# Nanobody variants against an Aureimonas PRC-barrel protein

The target is a PRC-barrel domain-containing protein from Aureimonas.

Target sequence: MTFRTLGLATTLAAFTFGASAQAQVVRIIELEDNVIVPAFNISVGELEKQALTDAAGNRIGDIEEVIGTAENGPTALVIDLENSDLDVIVPLERFQNTNGVLTVNMTPEELAALPAYDD

Starting nanobody: QLQLVESGGGLVQPGGSLRLSCEASGFTSNTDDMGWYRQAPGKQRELVAYIGSGDSTLYADSVKGRFTISRDNAKNTVYLQMNSLRPEDTAIYYCAKIEFGSGRTFDIYWGKGTPVTVSS

Computed backbone of the complex, before any changes:
């Protein structure tokens, strides 16, 4: 099992400040449609048109946004889960794109616990 | 001024326990959407445990059953109880807090980190 728990950490951990008493901050933004998602070699705009399925082909939800940092590019997807009023933030590393089908390696319980937007 | 102050790290033998604390100050939200991340030398920072709204929690597979995240909203503090520690748990442990903004933006605030060394 090659689970990488690194989405939030991978995206957001590259940042250190000097001697400041204030917490260090990393801003996460919605990326523009023409940005390429290197992991899948397709644009943000194309990826946002895809639905998310499990390995058996059952629909899990829709890809609403590709988010990341201005400096480092795409790091996570915002997923509108099929049976939830919340949009969850899923690290990009949790997805596989196989023959044009995007799947996620997370259980429903794990998905429900992720950071989420109120819709 | 927004601050996240970690404490409780240290040197411990394999099989031992530590309890980390992270006190948040200056944030307008409560202790929702806080978590613990760790970074070992030469490795990427990884999620260890996360606590969201309600009582929802998420753990890395490598720590499930050994680590427990909890919170005390009255003290603006989240905790990480670390039991059955292994040398592989050696890292700097960072507290993080997510603050949601407008649209699909959010900020992640990081503490300075508290080192944990698990060695005989």
């Amino acid at each position: 099992m090659t689970f990488r728990t690194l989405g939030l950490a991978t995206t957001l951990a590259a940042f250190t400040f000097g001697a400041s008493a204030q917490a260090q901050v990393v801003r996460i933004i919605e990326l523009e449609d023409n940005v390429i998602v290197p992991a899948f070699n397709i644009s943000v705009g194309e990826l946002e048109k895809q639905a998310l399925t499990d390995a058996a082909g059952n629909r899990i939800g829709d890809i609403e946004e590709v988010i990341g940092t201005a400096e480092n590019g795409p790091t996570a997807l915002v997923i509108d889960l099929e049976n939830s009023d919340l949009d969850v933030i899923v690290p990009l590393e949790r997805f596989q794109n196989t023959n044009g089908v995007l799947t996620v390696n997370m259980t429903p319980e794990e998905l429900a616990a992720l950071p989420a937007y109120d819709d | 001024q927004l601050q996240l102050v970690e404490s409780g790290g240290g040197l411990v033998q394999p099989g031992g326990s530590l309890r980390l604390s992270c006190e948040a100050s200056g944030f307008t939200s409560n202790t929702d959407d806080m978590g613990w991340y760790r970074q070992a030398p030469g490795k990427q920072r990884e999620l260890v445990a996360y606590i969201g709204s309600g009582d929802s929690t998420l753990y890395a597979d490598s720590v499930k059953g050994r680590f427990t995240i909890s919170r005390d909203n009255a003290k603006n503090t989240v905790y990480l109880q670390m039991n059955s520690l292994r040398p592989e748990d050696t890292a700097i442990y960072y507290c993080a807090k997510i603050e949601f903004g407008s649209g699909r933006t959010f900020d992640i605030y990081w503490g300075k980190g508290t080192p944990v060394t698990v060695s005989s």

All structures and effects on binding described here come from computation, and none has been measured.

## The CDR3 and CDR2 loops

The first mutant puts Ser102Pro into the binder's CDR3, and predicted affinity is about the same. Neither serine nor proline keeps a steady contact with the target, and the loop appears to tolerate the more rigid residue. The starting nanobody remains the parent, the design on which new edits are made.

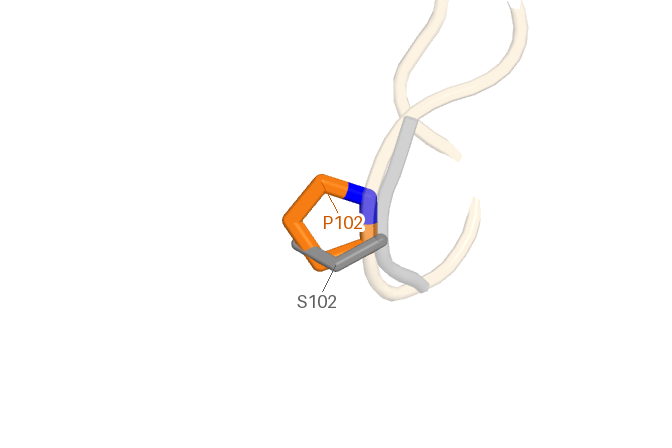
Ser102Pro, with the old side chain gray and the new one orange; target residues are blue in close-ups, but none is near enough to appear here. Each close-up shows one of several predicted models, with close polar atoms joined by dashes; some don't hold up in repeat predictions, and the text doesn't count them.

Gly52Phe, in CDR2, brings a large predicted loss. The glycine has no lasting target contact, yet with phenylalanine the binder cannot be placed reliably. A possible reason is that the site has no room for a ring, or that the loop needs glycine's flexibility.

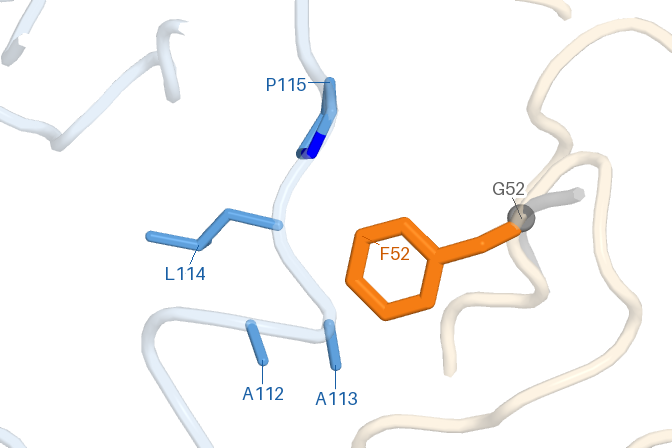
Gly52Phe laid onto the parent's pose, with target Ala112, Ala113, Leu114 and Pro115.

With Gly103His in CDR3, the nanobody is predicted to bind more weakly. Glycine grazes target Glu30 and Tyr117, while histidine grazes only Glu30. Binder Ser56, Ile98 and Phe100 also lose their packing against target Ala113, Pro115 and Ala116, respectively, which suggests that a side chain here disturbs how the loops sit.

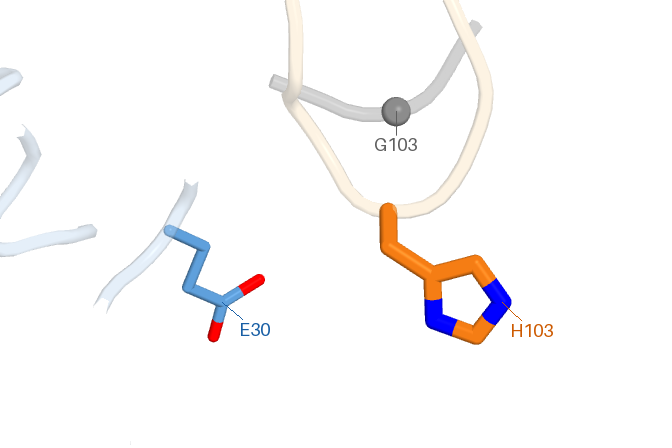
Gly103His beside target Glu30.

## CDR3 and the target's charged side chains

Arg104His, Ile108Tyr and Tyr109Ser enter CDR3 together, and the modelled interface deteriorates sharply. In the parent, Arg104 forms a salt bridge with target Asp87, Ile108 pairs its backbone with target Val26 and touches Leu12, and Tyr109 rests on target Ala23 and Val25. The mutant has no dependable pose, and this result cannot divide the blame among its edits.

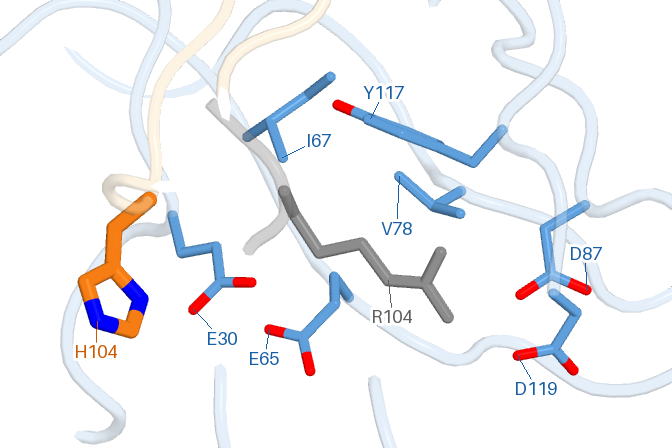
Arg104His, with the mutant laid onto the parent's pose, near target Glu30, Glu65, Asp87 and Tyr117.

Asp107Trp is far inferior by the score. The binder's aspartate lies against target Val25 and forms a salt bridge with target Arg27. Tryptophan replaces that negative charge with a bulky neutral ring, and no convincing complex emerges. Losing the charge pair is a likely cause.

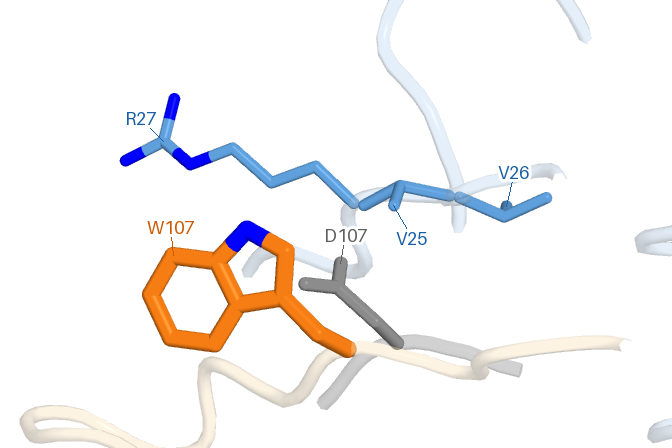
Asp107Trp with target Val25, Val26 and Arg27.

For Arg104Phe alone, predicted affinity is much lower. Besides its salt bridge, the parent's arginine packs against target Glu30, Glu65, Asp87 and Tyr117, and its backbone hydrogen-bonds to Glu30 and Tyr117. With phenylalanine the binder's placement becomes uncertain. This acidic patch seems to need a long, positively charged side chain, for which an aromatic ring is a poor substitute.

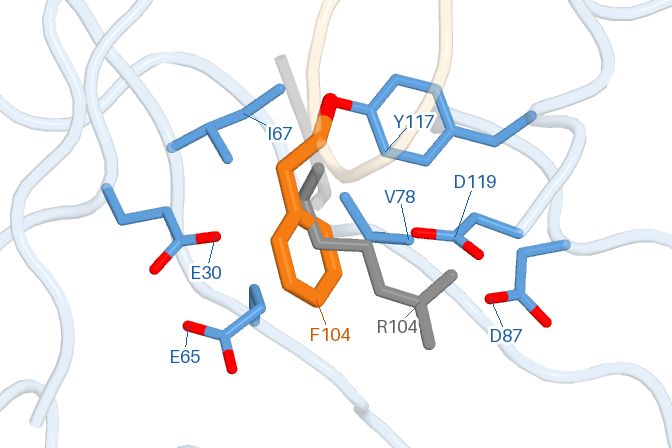
Arg104Phe among target Glu30, Glu65, Ile67, Asp87 and Tyr117.

## CDR2 and the target's C-terminal segment

Tyr50Leu, in CDR2, gives a predicted loss. The binder's tyrosine sits against target Pro115, whereas the leucine mutant has no well-defined pose. Aromatic faces often stack well on proline rings, and branched leucine may be unable to supply that flat surface. The parent is still the starting nanobody.

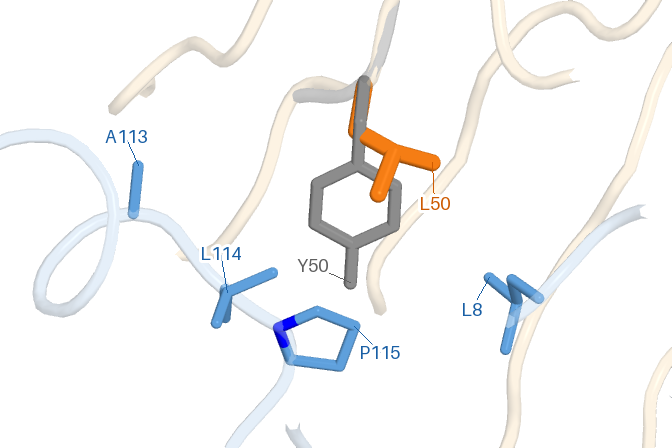
Tyr50Leu laid onto the parent's pose, with target Leu8, Ala113, Leu114 and Pro115.

Leu58Tyr, also in CDR2, gives a predicted gain. Leucine touches only target Glu110, while tyrosine hydrogen-bonds to target Arg94 and packs against Met106, Ala113 and Leu114. The pose shifts, and binder Tyr50 now reaches target Leu114, binder Asp61 forms a salt bridge with target Arg94, and binder Phe106 meets target Tyr117. A ring with a polar tip plausibly suits this nonpolar patch bordered by an arginine. The mutant becomes the parent.

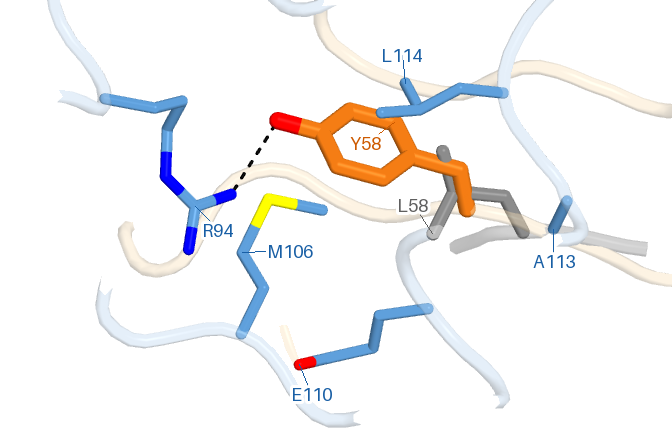
Leu58Tyr with target Arg94, Met106, Glu110, Ala113 and Leu114.

## CDR3 along the target's strand

With Thr105Ser, the modelled interface improves. Threonine only brushes target Arg27, Ile28 and Tyr117, and serine makes similarly light contact with the target strand from Arg27 to Glu30. These contacts do not explain the gain, though dropping a methyl group while keeping the hydroxyl might ease a close fit. Ser105 joins Tyr58 in the parent.

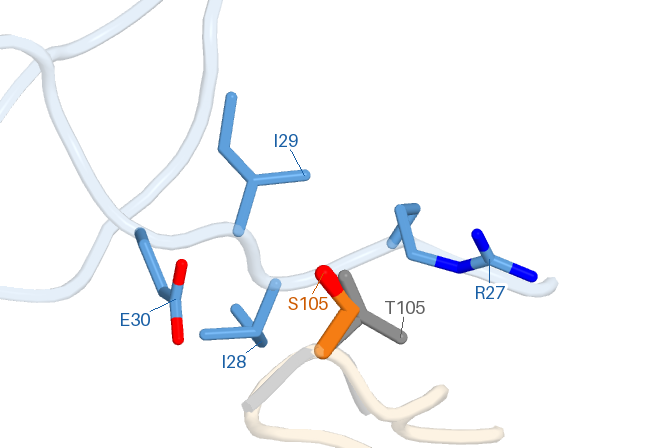
Thr105Ser alongside target Arg27, Ile28, Ile29 and Glu30.

The Ile108Tyr mutant is predicted to bind much more weakly. Both residues pair their backbone with target Val26 and pack against target Ile28, and the backbone of binder Arg104 even gains a hydrogen bond to target Glu30. The contacts leave the loss unexplained, but the edit is evidently costly even on its own.

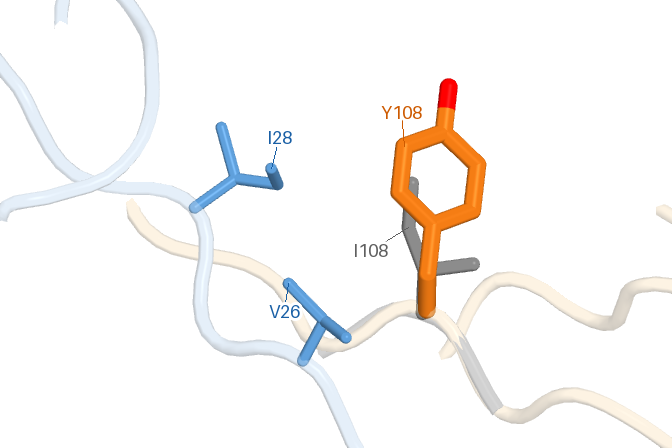
Ile108Tyr next to target Val26 and Ile28.

Asp107Tyr produces a large predicted loss. Tyrosine keeps the contact with target Val25 and lies against Arg27, but the salt bridge is gone. The binder shifts, losing the packing of its Arg104 on target Asp87 and of its Trp110 on target Val26. Together with the tryptophan result, this suggests that aromatic bulk cannot stand in for a small acid opposite Arg27.

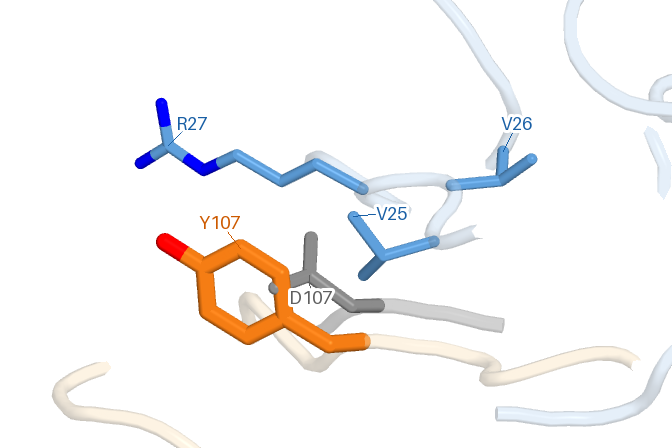
Asp107Tyr with target Val25, Val26 and Arg27.

## Across the face formed by CDR2 and CDR3

Predicted affinity is far lower with Tyr58Val. Valine gives up the tyrosine's hydrogen bond to target Arg94 and its packing on Met106, Ala113 and Leu114, touching target Leu6 and Ala9 in an altered pose. Binder Tyr37 picks up contacts with target Ala9, Leu12 and Ala13. Meanwhile binder Leu2 loses its backbone pairing with target Ala23, and binder Gln3 and Tyr50 come off target Ala21 and Pro115, respectively. Valine is probably too short to fill the tyrosine's site.

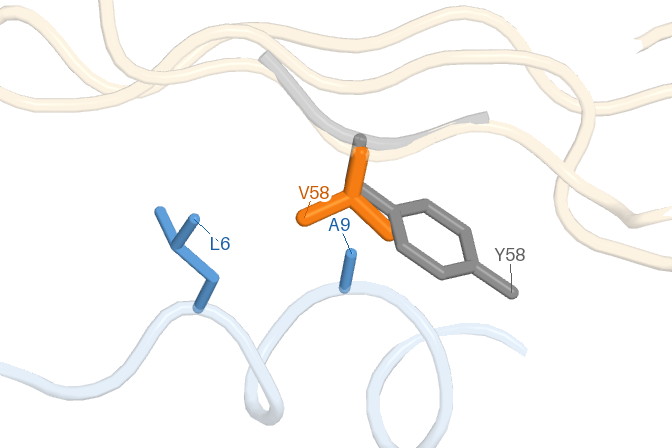
Tyr58Val, with the parent laid onto the new pose, near target Leu6 and Ala9.

Ile98Thr, in CDR3, is inferior by the score. Isoleucine rests against target Pro115, while threonine holds no steady contact. The smaller, more polar side chain presumably leaves part of the proline's nonpolar surface uncovered.

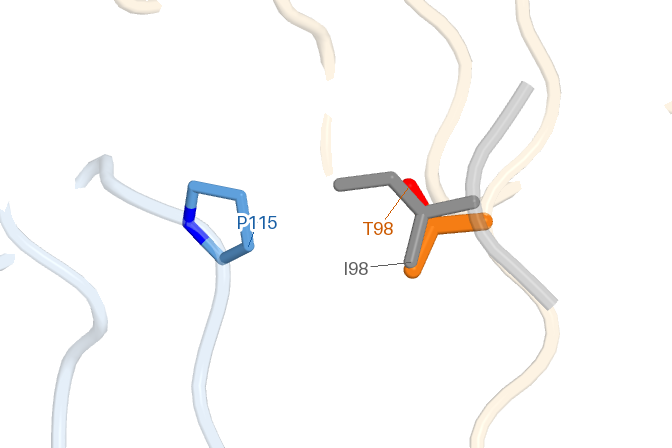
Ile98Thr and target Pro115.

With Tyr58Arg, the modelled interface deteriorates badly. The parent's tyrosine spans target Arg94, Met106, Ala113 and Leu114, but the arginine mutant settles into no trustworthy arrangement. Length alone seems insufficient: a positive charge may fit poorly on this nonpolar patch and may be repelled by Arg94.

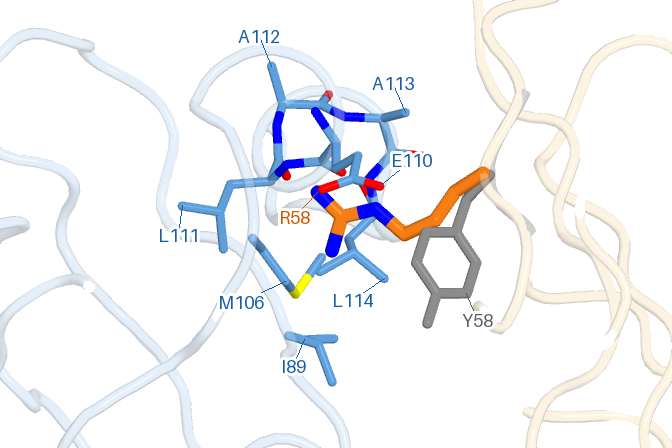
Tyr58Arg laid onto the parent's pose, with target Ile89, Met106 and Glu110 through Leu114.

A mutant combining Tyr58Phe, Phe100Ser and Ile108Phe is predicted to bind far more weakly. Its position on the target is unresolved. The edits remove the hydroxyl that can bond to target Arg94, take away the ring that covers target Ile89, Ala116 and Tyr117, and enlarge the side chain on target Ile28. Any of these could matter, so the value of the hydroxyl alone stays unknown.

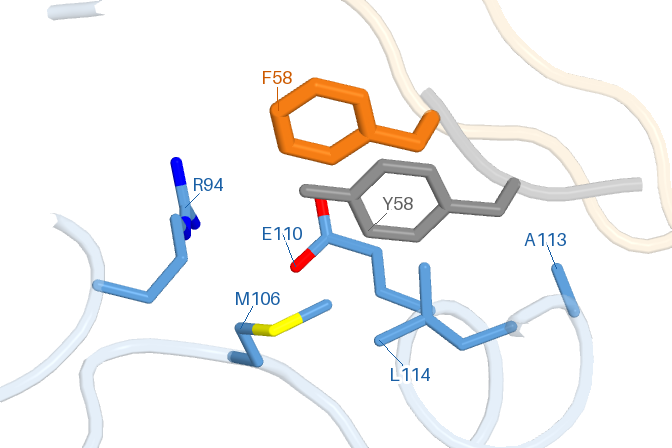
Tyr58Phe with target Arg94, Met106, Glu110, Ala113 and Leu114.

Ser105His leads to a steep predicted loss. Serine skims the target from Arg27 to Glu30, whereas histidine packs against Arg27, so firmer contact is no guarantee of a better design. Serine outranks both threonine and histidine, consistent with a position that has little space. The parent keeps Ser105.

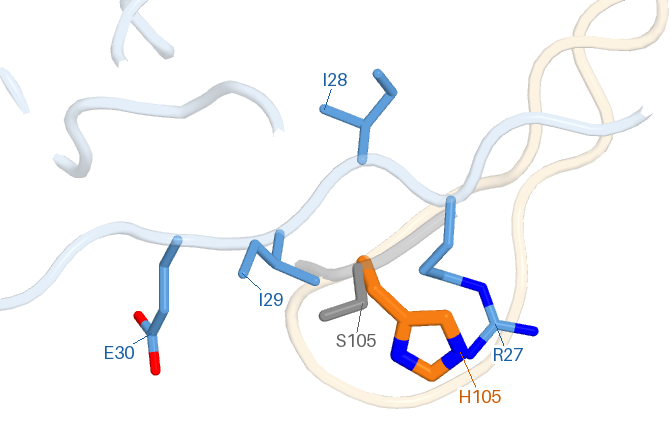
Ser105His alongside target Arg27, Ile28, Ile29 and Glu30.

A mutant combining Ser56Arg, Ile98Phe and Ser102Pro is predicted to bind more tightly. Binder Ser56 merely packs against target Ala113, while arginine reaches target Leu86 and hydrogen-bonds to the backbone of Ala112, Ala113 and Leu114. This stretch lies at the end of a helix, where free carbonyls can suit arginine's hydrogen-bond donors. Binder Phe98 retains the contact with target Pro115 and adds Ile89, while position 102 still has no steady partner.

Elsewhere, binder Leu47 meets target Pro115, and binder Arg104 gains a salt bridge with target Glu64 and a hydrogen bond from its backbone to Glu30. Binder Tyr58 and Trp110 lose their packing on target Met106 and Val26, respectively, and the salt bridge from binder Asp61 to target Arg94 disappears. Ser102Pro was neutral in the starting nanobody, which points toward the other edits, but neither is tested alone. All three are kept.

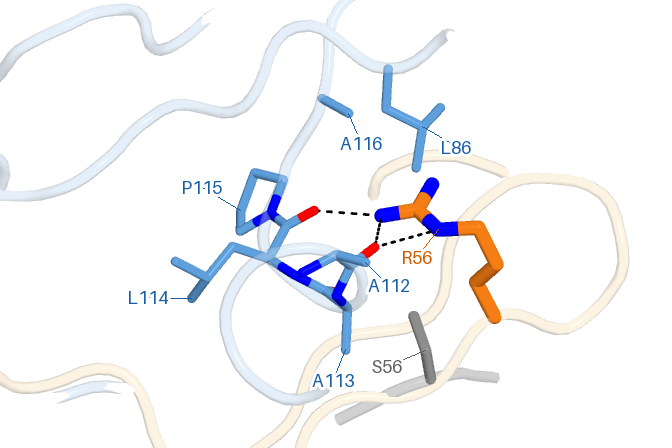
Ser56Arg with target Leu86 and Ala112 through Ala116.

## The whole interface

The best design in the series carries Ser56Arg, Leu58Tyr, Ile98Phe, Ser102Pro and Thr105Ser. It is far superior to the starting nanobody by the score, and its interface is predicted with confidence.

Final nanobody: QLQLVESGGGLVQPGGSLRLSCEASGFTSNTDDMGWYRQAPGKQRELVAYIGSGDRTYYADSVKGRFTISRDNAKNTVYLQMNSLRPEDTAIYYCAKFEFGPGRSFDIYWGKGTPVTVSS

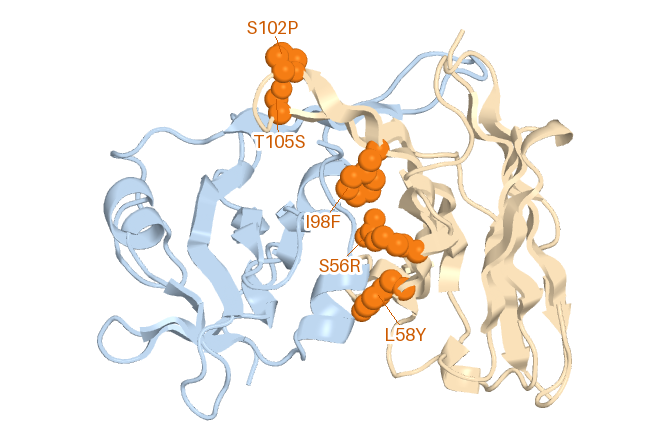
The final complex, with the target pale blue, the binder pale orange and the side chains that differ from the start as orange spheres.

The predictions favor a binder that lies along the target's strand from Gln24 to Glu30, with binder Phe106, Ile108 and Trp110 pairing backbone to backbone with target Ile28, Val26 and Gln24. Complementary charges accompany this pairing: binder Asp107 faces target Arg27, and binder Arg104 enters the acidic patch of target Glu30, Glu64, Glu65 and Asp87. On the same stretch of the binder, a small serine is preferred at 105, where it hydrogen-bonds to target Arg27 in the final model, and isoleucine is preferred to tyrosine at 108.

Around target Ile89 and Leu114 to Tyr117, the models favor broad nonpolar cover, supplied by the rings of binder Tyr50, Phe98, Phe100 and Phe106. Tyrosine is the best residue tried at binder position 58, where it combines packing with a hydrogen bond to target Arg94. Binder Arg56 adds bonds to the target's backbone, although it and Phe98 are supported only as part of a combination.

The predictions argue against replacing the binder's charges at 104 and 107 with aromatic rings, shrinking its side chains at 50, 58 or 98, or putting a positive charge at 58. They also disfavor bulky residues at 52, 103 and 105, where small ones fare better despite making little contact with the target.